# Nanobody substitutions against a bacterial HEPN domain-containing protein

Target sequence: MGTPPNEAVKYRLQRAEEAYHDALTLAESGGWNSCVNRLYYSCFYAVSALLLKDNLSSPKHTGVRGIFNKEYVRTGIISKDHARLYNDLFERRQEADYGDFVYFEESEISPLLPQVKDLLDSITRILVQD

Starting nanobody (the binder), numbered sequentially like the target: QVQLQESGGGLVQAGGSLRLSCAASGTISKFMAMGWYRQAPGKEREFVAAITFVGITVYADSVKGRFTISRDNAKNTVYLQMNSLKPEDTAVYYCAVSDILRLRSGGLAYWGQGTQVTVSS

The two are predicted to dock like this:
Amino acid sequence: MGTPPNEAVKYRLQRAEEAYHDALTLAESGGWNSCVNRLYYSCFYAVSALLLKDNLSSPKHTGVRGIFNKEYVRTGIISKDHARLYNDLFERRQEADYGDFVYFEESEISPLLPQVKDLLDSITRILVQD
Amino acid sequence: QVQLQESGGGLVQAGGSLRLSCAASGTISKFMAMGWYRQAPGKEREFVAAITFVGITVYADSVKGRFTISRDNAKNTVYLQMNSLKPEDTAVYYCAVSDILRLRSGGLAYWGQGTQVTVSS
């Protein structure tokens, strides 16, 4: 079996960029619950691209997180700070999607915007072999 | 379908600076990356720098710390600020539009016509 095509990795990175841009737009209009959802999916698509480069995948969000932590975070390829960011967004997305009366505020979410960009930067550098 | 117009090349003394611009016109896919390649006579075209739609940058080792890439998404324009220029930076500089993976690897891209940069000692 060959490796997955570069097109699938490229597609995931483009989805990560799109989701991040959407998060910025939602932040501008004060849609903080939707913003956190887009920040999570930005990270999820970028992490999925990273896994796919190494022929790893999971059909479940928890599986993607497990592989990410085992193969990239424990090994030091991705920082513990970025792992905490991903895990935090994973939990906040669950709250936003399924919780009753959950309302995130600017002060909670706005600081995550540059942190997500930094994670996307780290993953992009690995994928392009900077 | 996509047209790329570079500008800002020229002759400069070593240690000097130049700023290249490249405006993209026509229909391009949203979220495309933009970047720069260069080719000196008798050499292969080599990657210089690229920037993604959200502003993630990648540089060749030979230009890190001296060159800065930026973009204006409203104008579909990418810039390359080149400082501390050296004679070995002499080349034709090409603007490119593609995804970030293809730009870094030298894959399929839309290319400009190129602009000459000459650095004299």
């Amino acid at each position: 079996m060959g490796t997955p095509p570069n097109e699938a990795v490229k597609y995931r990175l483009q989805r990560a960029e799109e989701a991040y841009h959407d998060a910025l737009t939602l932040a501008e209009s004060g849609g903080w619950n939707s913003c956190v959802n887009r920040l999570y999916y930005s990270c999820f698509y970028a992490v999925s691209a990273l896994l796919l480069k190494d022929n790893l995948s999971s059909p479940k969000h928890t599986g993607v997180r497990g592989i990410f932590n085992k193969e990239y975070v424990r090994t030091g390829i991705i920082s513990k700070d970025h792992a905490r960011l991903y895990n935090d967004l994973f939990e906040r997305r669950q709250e936003a999607d399924y919780g009753d009366f959950v309302y995130f505020e600017e002060s909670e979410i706005s600081p995550l915007l540059p942190q997500v960009k930094d994670l996307l930067d780290s993953i992009t550098r690995i994928l392009v072999q900077d | 379908q996509v047209q790329l117009q570079e500008s800002g090349g020229g002759l400069v003394q070593a240690g000097g600076s130049l700023r290249l611009s490249c405006a993209a016109s026509g229909t391009i896919s949203k979220f495309m990356a933009m970047g720069w390649y260069r080719q000196a006579p008798g050499k292969e075209r080599e990657f210089v720098a690229a920037i993604t739609f959200v502003g993630i940058t990648v540089y060749a080792d030979s230009v890190k710390g001296r060159f800065t890439i930026s973009r204006d998404n409203a104008k579909n324009t990418v810039y390359l600020q080149m400082n501390s220029l050296k004679p070995e930076d002499t080349a034709v500089y090409y603007c490119a539009v593609s995804d970030i993976l293809r730009l870094r690897s030298g894959g399929l891209a839309y290319w400009g016509q190129g602009t000459q940069v000459t650095v004299s000692s």

All structures and binding effects here are predicted by computation, and none is measured.

## Design 1: phenylalanine 31 to glycine

The binder's Phe31, in CDR1, rests against target Glu18 and His21. With glycine there, the design comes out far behind the starting nanobody in the prediction.

Gly31 only grazes target Lys10 and Gln14. The binder shifts, gaining some contacts but losing backbone hydrogen bonds from its Phe53 and Val54. The ring probably helps hold the starting orientation.

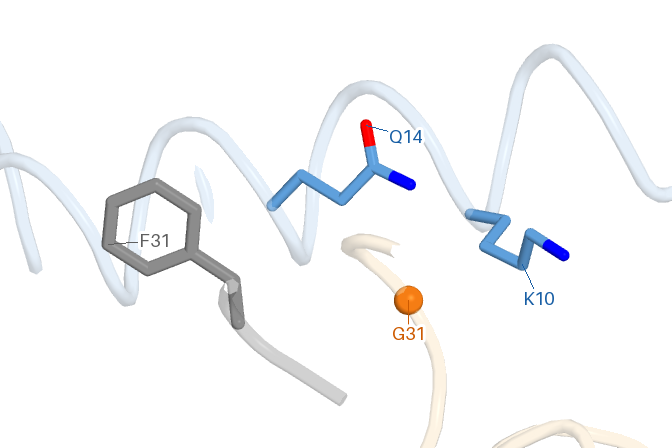
Phenylalanine 31 to glycine near target Lys10 and Gln14, with the old side chain gray, the new residue orange and the target blue. The close-ups each come from a single predicted structure, whose polar contacts are dashed; only those that persist from model to model count as bonds in the text.

## Design 2: isoleucine 56 to alanine

In the binder's CDR2, Ile56 packs against target Leu120, Asp121 and Thr124. The predicted effect of shortening it is strongly negative.

No reliable binding arrangement emerges. Alanine's single methyl group probably leaves too much of this helical surface uncovered.

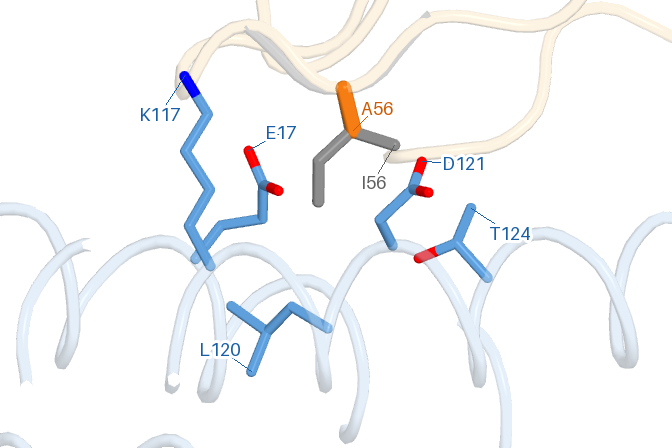
Isoleucine 56 to alanine, with target Leu120, Asp121 and Thr124.

## Design 3: methionine 32 to glutamate, threonine 52 to valine, glycine 55 to leucine, leucine 101 to phenylalanine

The binder's Met32 and Gly55 only brush target Gln14 and Lys117, respectively, and its Thr52 hydrogen-bonds to target Glu17. Its Leu101, in CDR3, touches target Val9, Lys10, Leu13, Leu127 and Val128. This design comes out ahead in the prediction and becomes the running best, carrying all four substitutions forward.

The binder repositions. Its Glu32 forms a salt bridge with target Lys10, Val52 meets target Thr124, and Phe101 lies against target Asn6, Val9 and Lys10. Binder Leu55 covers target Glu17, Tyr20 and His21, while its backbone hydrogen-bonds to Glu17 and Lys117. Charge pairing and added nonpolar contact plausibly help, but no one substitution can take the credit.

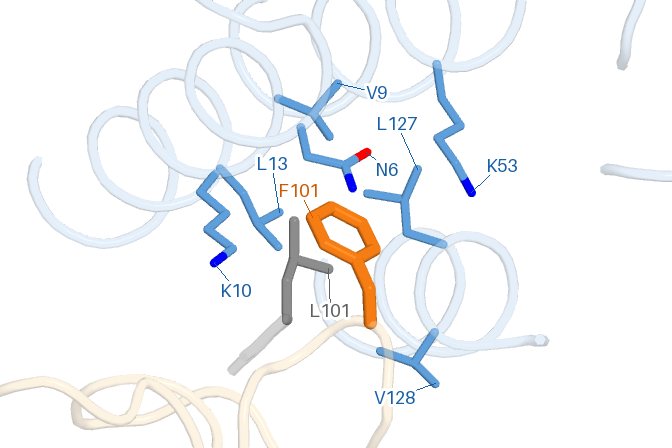
Leucine 101 to phenylalanine, with target Asn6, Val9, Lys10 and Leu127.

## Design 4: valine 58 to glutamate

The binder's Val58, in CDR2, sits against target Thr124 and Arg125. The glutamate variant is much less likely to bind, by the model.

It finds no convincing placement. Although the arginine offers an opposite charge, partly burying a carboxylate may cost more than a salt bridge could repay.

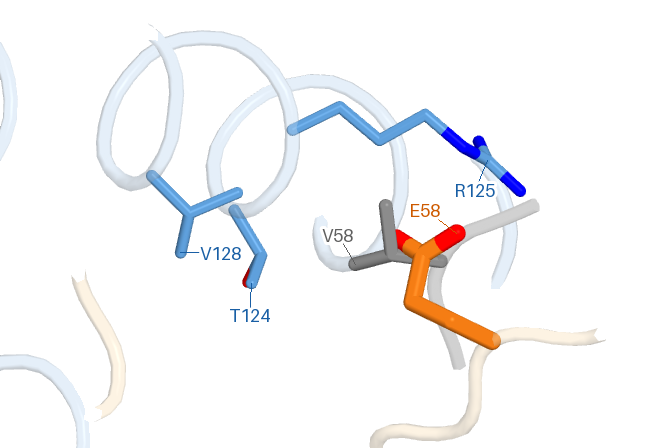
Valine 58 to glutamate, with target Thr124, Arg125 and Val128.

## Design 5: isoleucine 100 to leucine

In CDR3, the binder's Ile100 touches target Lys10. Leucine ranks higher and joins the running best.

Leu100 keeps that contact and also reaches target Val128. The two residues are isomers, so branching farther from the backbone probably gives a better fit.

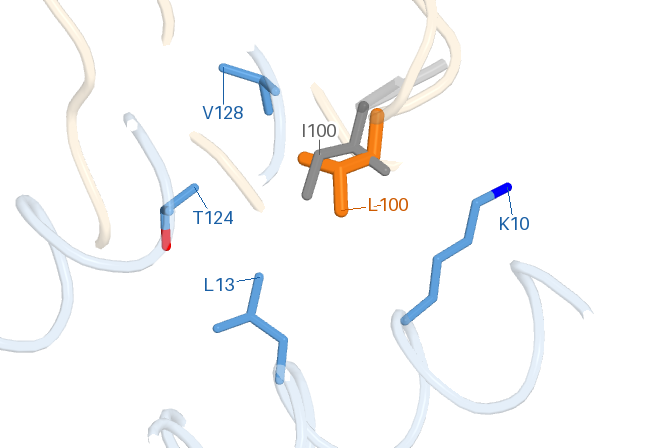
Isoleucine 100 to leucine, with target Lys10, Leu13 and Val128.

## Design 6: arginine 104 to methionine

The binder's Arg104, also in CDR3, leans on target Val128 close to target Arg125. Methionine is superior by the score and is carried forward.

Met104 packs against both residues. It likely removes repulsion between positive charges while keeping a long, flexible chain for nonpolar contact.

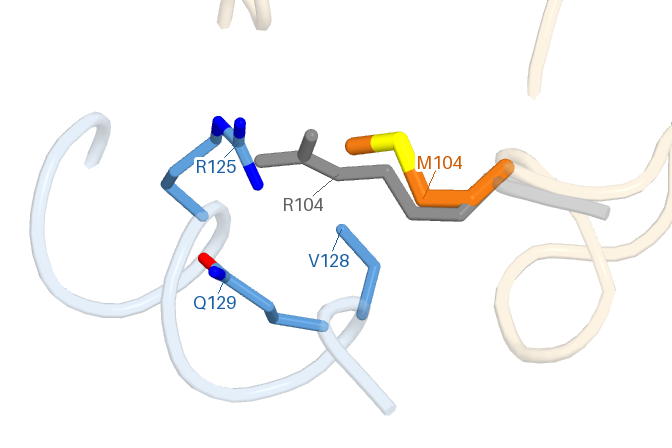
Arginine 104 to methionine, with target Arg125, Val128 and Gln129.

## Design 7: valine 52 to histidine

The binder's Val52, in CDR2, rests on target Thr124. With histidine, the design ranks far below the running best.

The model cannot place it with confidence. Threonine and valine, both compact, have been accommodated here, so the ring may be too bulky.

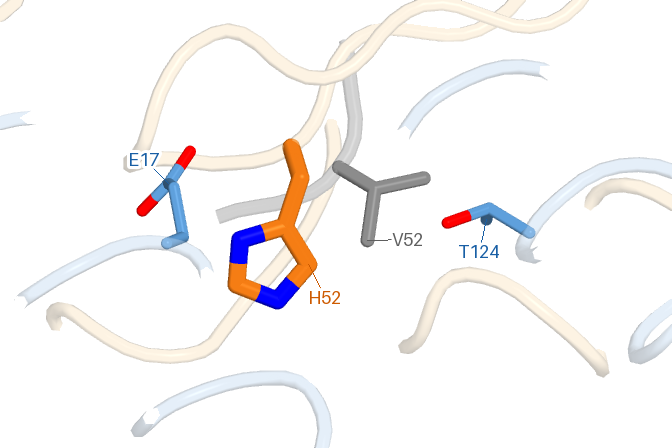
Valine 52 to histidine, with target Glu17 and Thr124.

## Design 8: leucine 55 to glycine, leucine 100 to isoleucine, methionine 104 to arginine, glycine 107 to glutamate

The binder's Leu55 touches target Glu17, Tyr20, His21 and Lys117. Its Leu100 and Met104 share target Val128, while its Gly107 has no lasting contact. Together, the substitutions have a large negative predicted effect.

No dependable complex results. Three of them restore starting residues, probably giving up packing and reviving repulsion, but their separate contributions are unknown here.

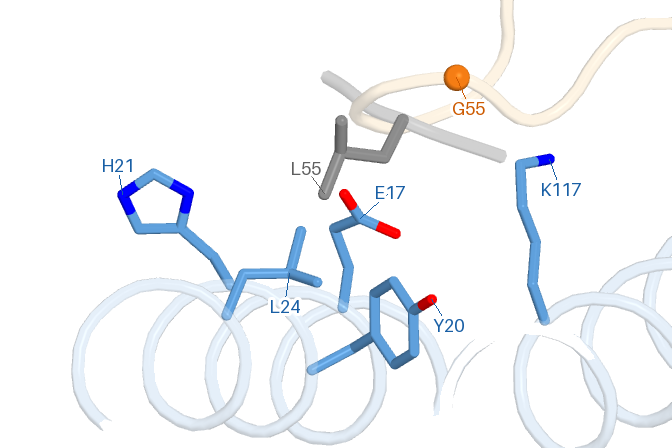
Leucine 55 to glycine, with target Glu17, Tyr20, His21 and Lys117.

## Design 9: tyrosine 59 to asparagine

The binder's Tyr59, at the end of CDR2, hydrogen-bonds through its backbone to target Arg125. Asparagine ranks about level, so the running best keeps tyrosine.

The backbone bond survives, suggesting that the ring adds little. Binder Thr57 loses its hydrogen bond to target Lys117 at no evident cost.

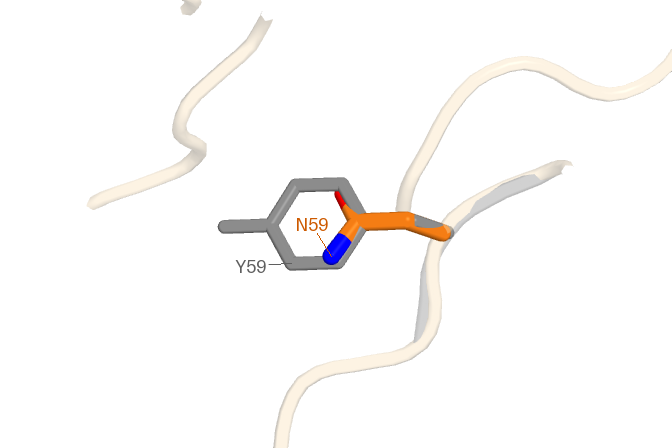
Tyrosine 59 to asparagine, with no target residue near enough to draw.

## Design 10: phenylalanine 53 to alanine, leucine 55 to isoleucine, isoleucine 56 to tyrosine, leucine 100 to tyrosine

The binder's Phe53 covers target Leu13, Gln14 and Glu17, and its Ile56 now spans target Leu13, Glu17, Leu120 and Thr124. Its Leu55 lies by target Tyr20 and His21, and its Leu100 by target Lys10 and Val128. The combination is far inferior by the score.

Its placement is unresolved. Removing one ring and adding two elsewhere may leave both a gap and crowding, though no single cause is isolated.

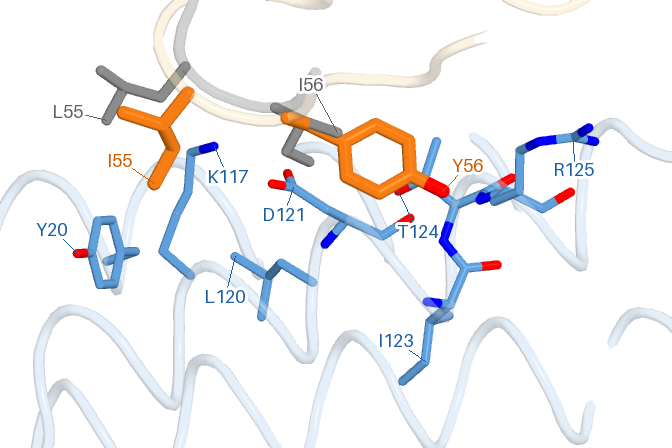
Isoleucine 56 to tyrosine and leucine 55 to isoleucine, with target Tyr20, Lys117, Leu120 and Thr124.

## Design 11: leucine 55 to glycine

This substitution alone removes the binder side chain that touches target Glu17, Tyr20, His21 and Lys117. The design comes out far behind in the prediction.

No trustworthy arrangement remains, so this change could by itself explain Design 8. The starting nanobody manages with glycine, but the repositioned interface seems to depend on leucine's packing, and perhaps on its less flexible backbone.

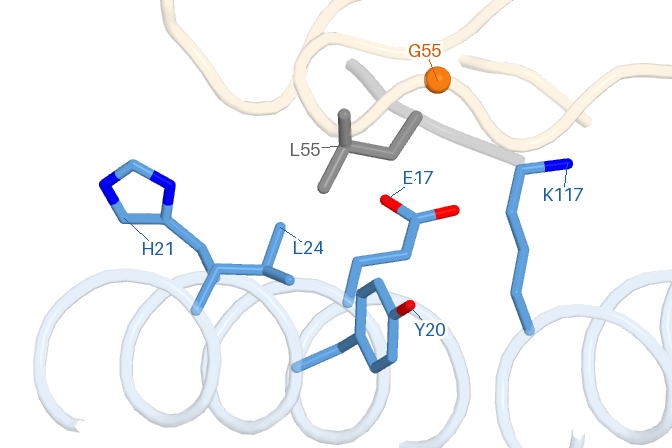
Leucine 55 to glycine alone, with target Glu17, Tyr20, His21 and Lys117.

## Design 12: valine 54 to leucine, isoleucine 56 to threonine, threonine 57 to tryptophan, leucine 100 to isoleucine

The binder's Val54 and Ile56 make backbone hydrogen bonds to target Glu17, and Ile56 also covers target Leu13 and Leu120. Its Thr57 bonds to target Lys117 and Asp121, and its Leu100 touches target Lys10 and Val128. The new design is much less likely to bind, by the model.

The binder shifts. Its Leu54 reaches target His21 and Leu120, Thr56 bonds to target Asp121, and Trp57's backbone bonds to target Arg125. However, binder Ile100 hardly makes contact, and binder Glu32 loses its salt bridge with target Lys10. The new contacts apparently fail to replace the old ones.

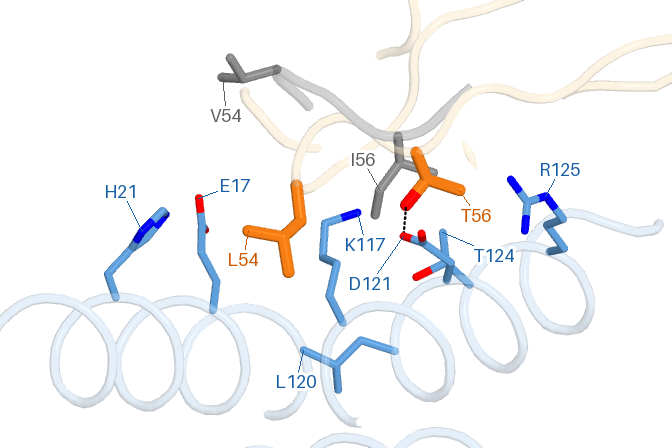
Isoleucine 56 to threonine and valine 54 to leucine, with target Glu17, His21, Asp121 and Thr124.

## Design 13: tyrosine 59 to lysine

The binder's Tyr59 meets target Arg125 through its backbone. The predicted effect of lysine is roughly neutral, and the running best stands.

That bond persists, while binder Thr57 again loses its bond to target Lys117. The added positive charge may point away from the target's arginine.

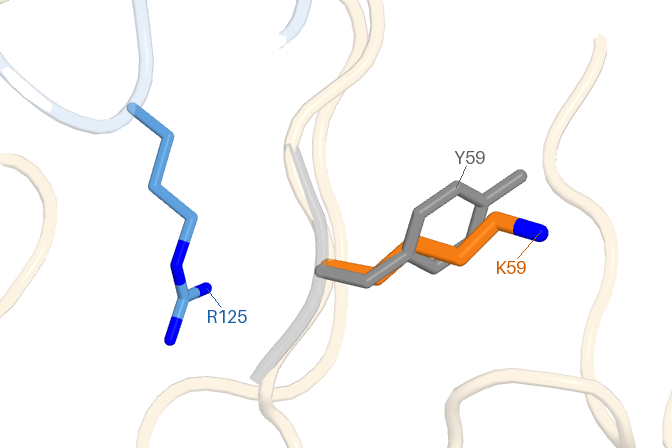
Tyrosine 59 to lysine, with target Arg125.

## Design 14: phenylalanine 53 to arginine, valine 54 to asparagine, isoleucine 56 to arginine, phenylalanine 101 to glutamine

The binder's Phe53, Val54 and Ile56 surround target Glu17, while its Phe101 touches target Asn6, Val9, Lys10, Lys53 and Leu127. This design ranks far lower than the running best.

No credible complex is predicted. Four nonpolar side chains become polar or charged together, probably making the surface costly to bury despite the nearby glutamate.

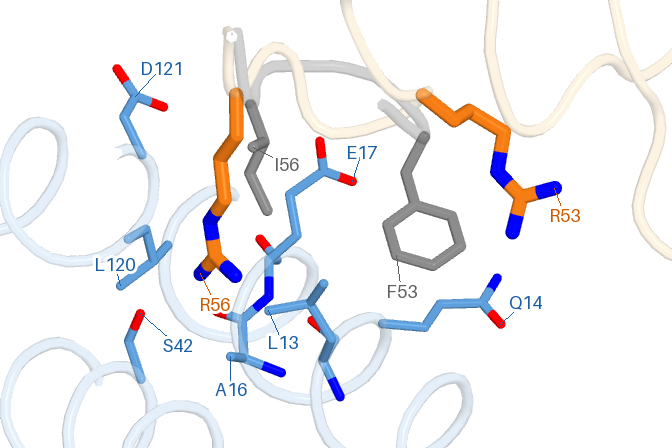
Isoleucine 56 and phenylalanine 53 to arginine, with target Leu13, Gln14, Glu17 and Leu120.

## Design 15: threonine 57 to glycine

The binder's Thr57 hydrogen-bonds to target Lys117 and Asp121, with a further backbone bond to Asp121. Glycine is inferior by the score.

Only the backbone bond remains. Since Designs 9 and 13 lose the Lys117 bond harmlessly, the cost more likely reflects the side-chain bond to Asp121 or a looser loop.

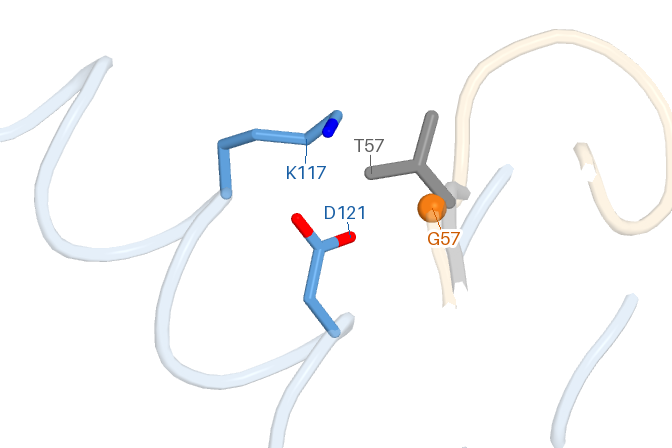
Threonine 57 to glycine, with target Lys117 and Asp121.

## Design 16: tyrosine 59 to glutamine

Glutamine replaces the binder tyrosine whose backbone bonds to target Arg125. The design comes out about even in the prediction and is not carried forward.

Gln59 only skims the arginine, so even the backbone bond appears dispensable.

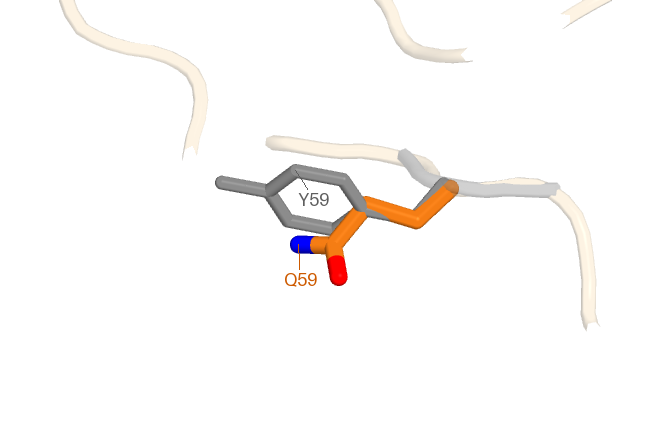
Tyrosine 59 to glutamine, with no target residue close enough to show.

## The overall best design

Design 6 is the best, ranking far above the starting nanobody with a confidently predicted interface. It carries Glu32, Val52, Leu55, Leu100, Phe101 and Met104.

Final sequence: QVQLQESGGGLVQAGGSLRLSCAASGTISKFEAMGWYRQAPGKEREFVAAIVFVLITVYADSVKGRFTISRDNAKNTVYLQMNSLKPEDTAVYYCAVSDLFRLMSGGLAYWGQGTQVTVSS

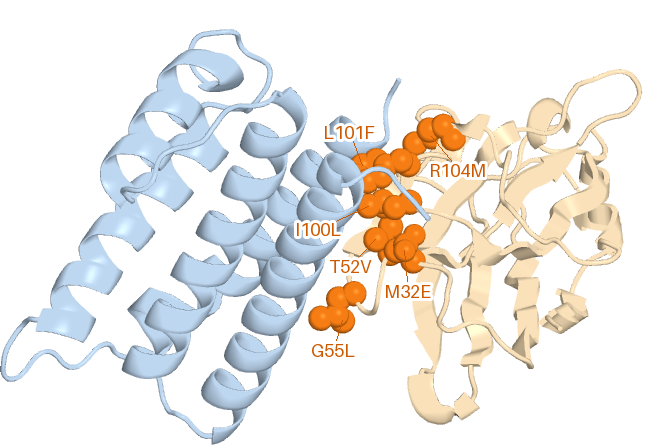
The final complex, with the target pale blue, the binder pale orange and the substituted side chains as orange spheres.

## What the predictions favor

The target presents a helical surface of nonpolar patches mixed with charges. In the binder's CDR2, the predictions favor leucine at 55 over target Tyr20 and His21, isoleucine at 56 by target Leu13 and Leu120, and compact valines at 52 and 58 on target Thr124. Binder residues 54 to 56 supply backbone hydrogen bonds to target Glu17, and a hydroxyl at 57 suits target Asp121. Position 59 tolerates varied side chains.

In CDR3, leucine at 100 and uncharged methionine at 104 are favored around target Val128. The binder's phenylalanines at 53 and 101 add packing, and its Glu32 and Asp99 pair with target Lys10, though none of these is tested alone.

The predictions argue against stripping the side chains at binder positions 55 to 57, or at 31 in the starting orientation. They also disfavor a ring at 52, a negative charge at 58, a positive charge at 104, and polar replacement of the nonpolar core.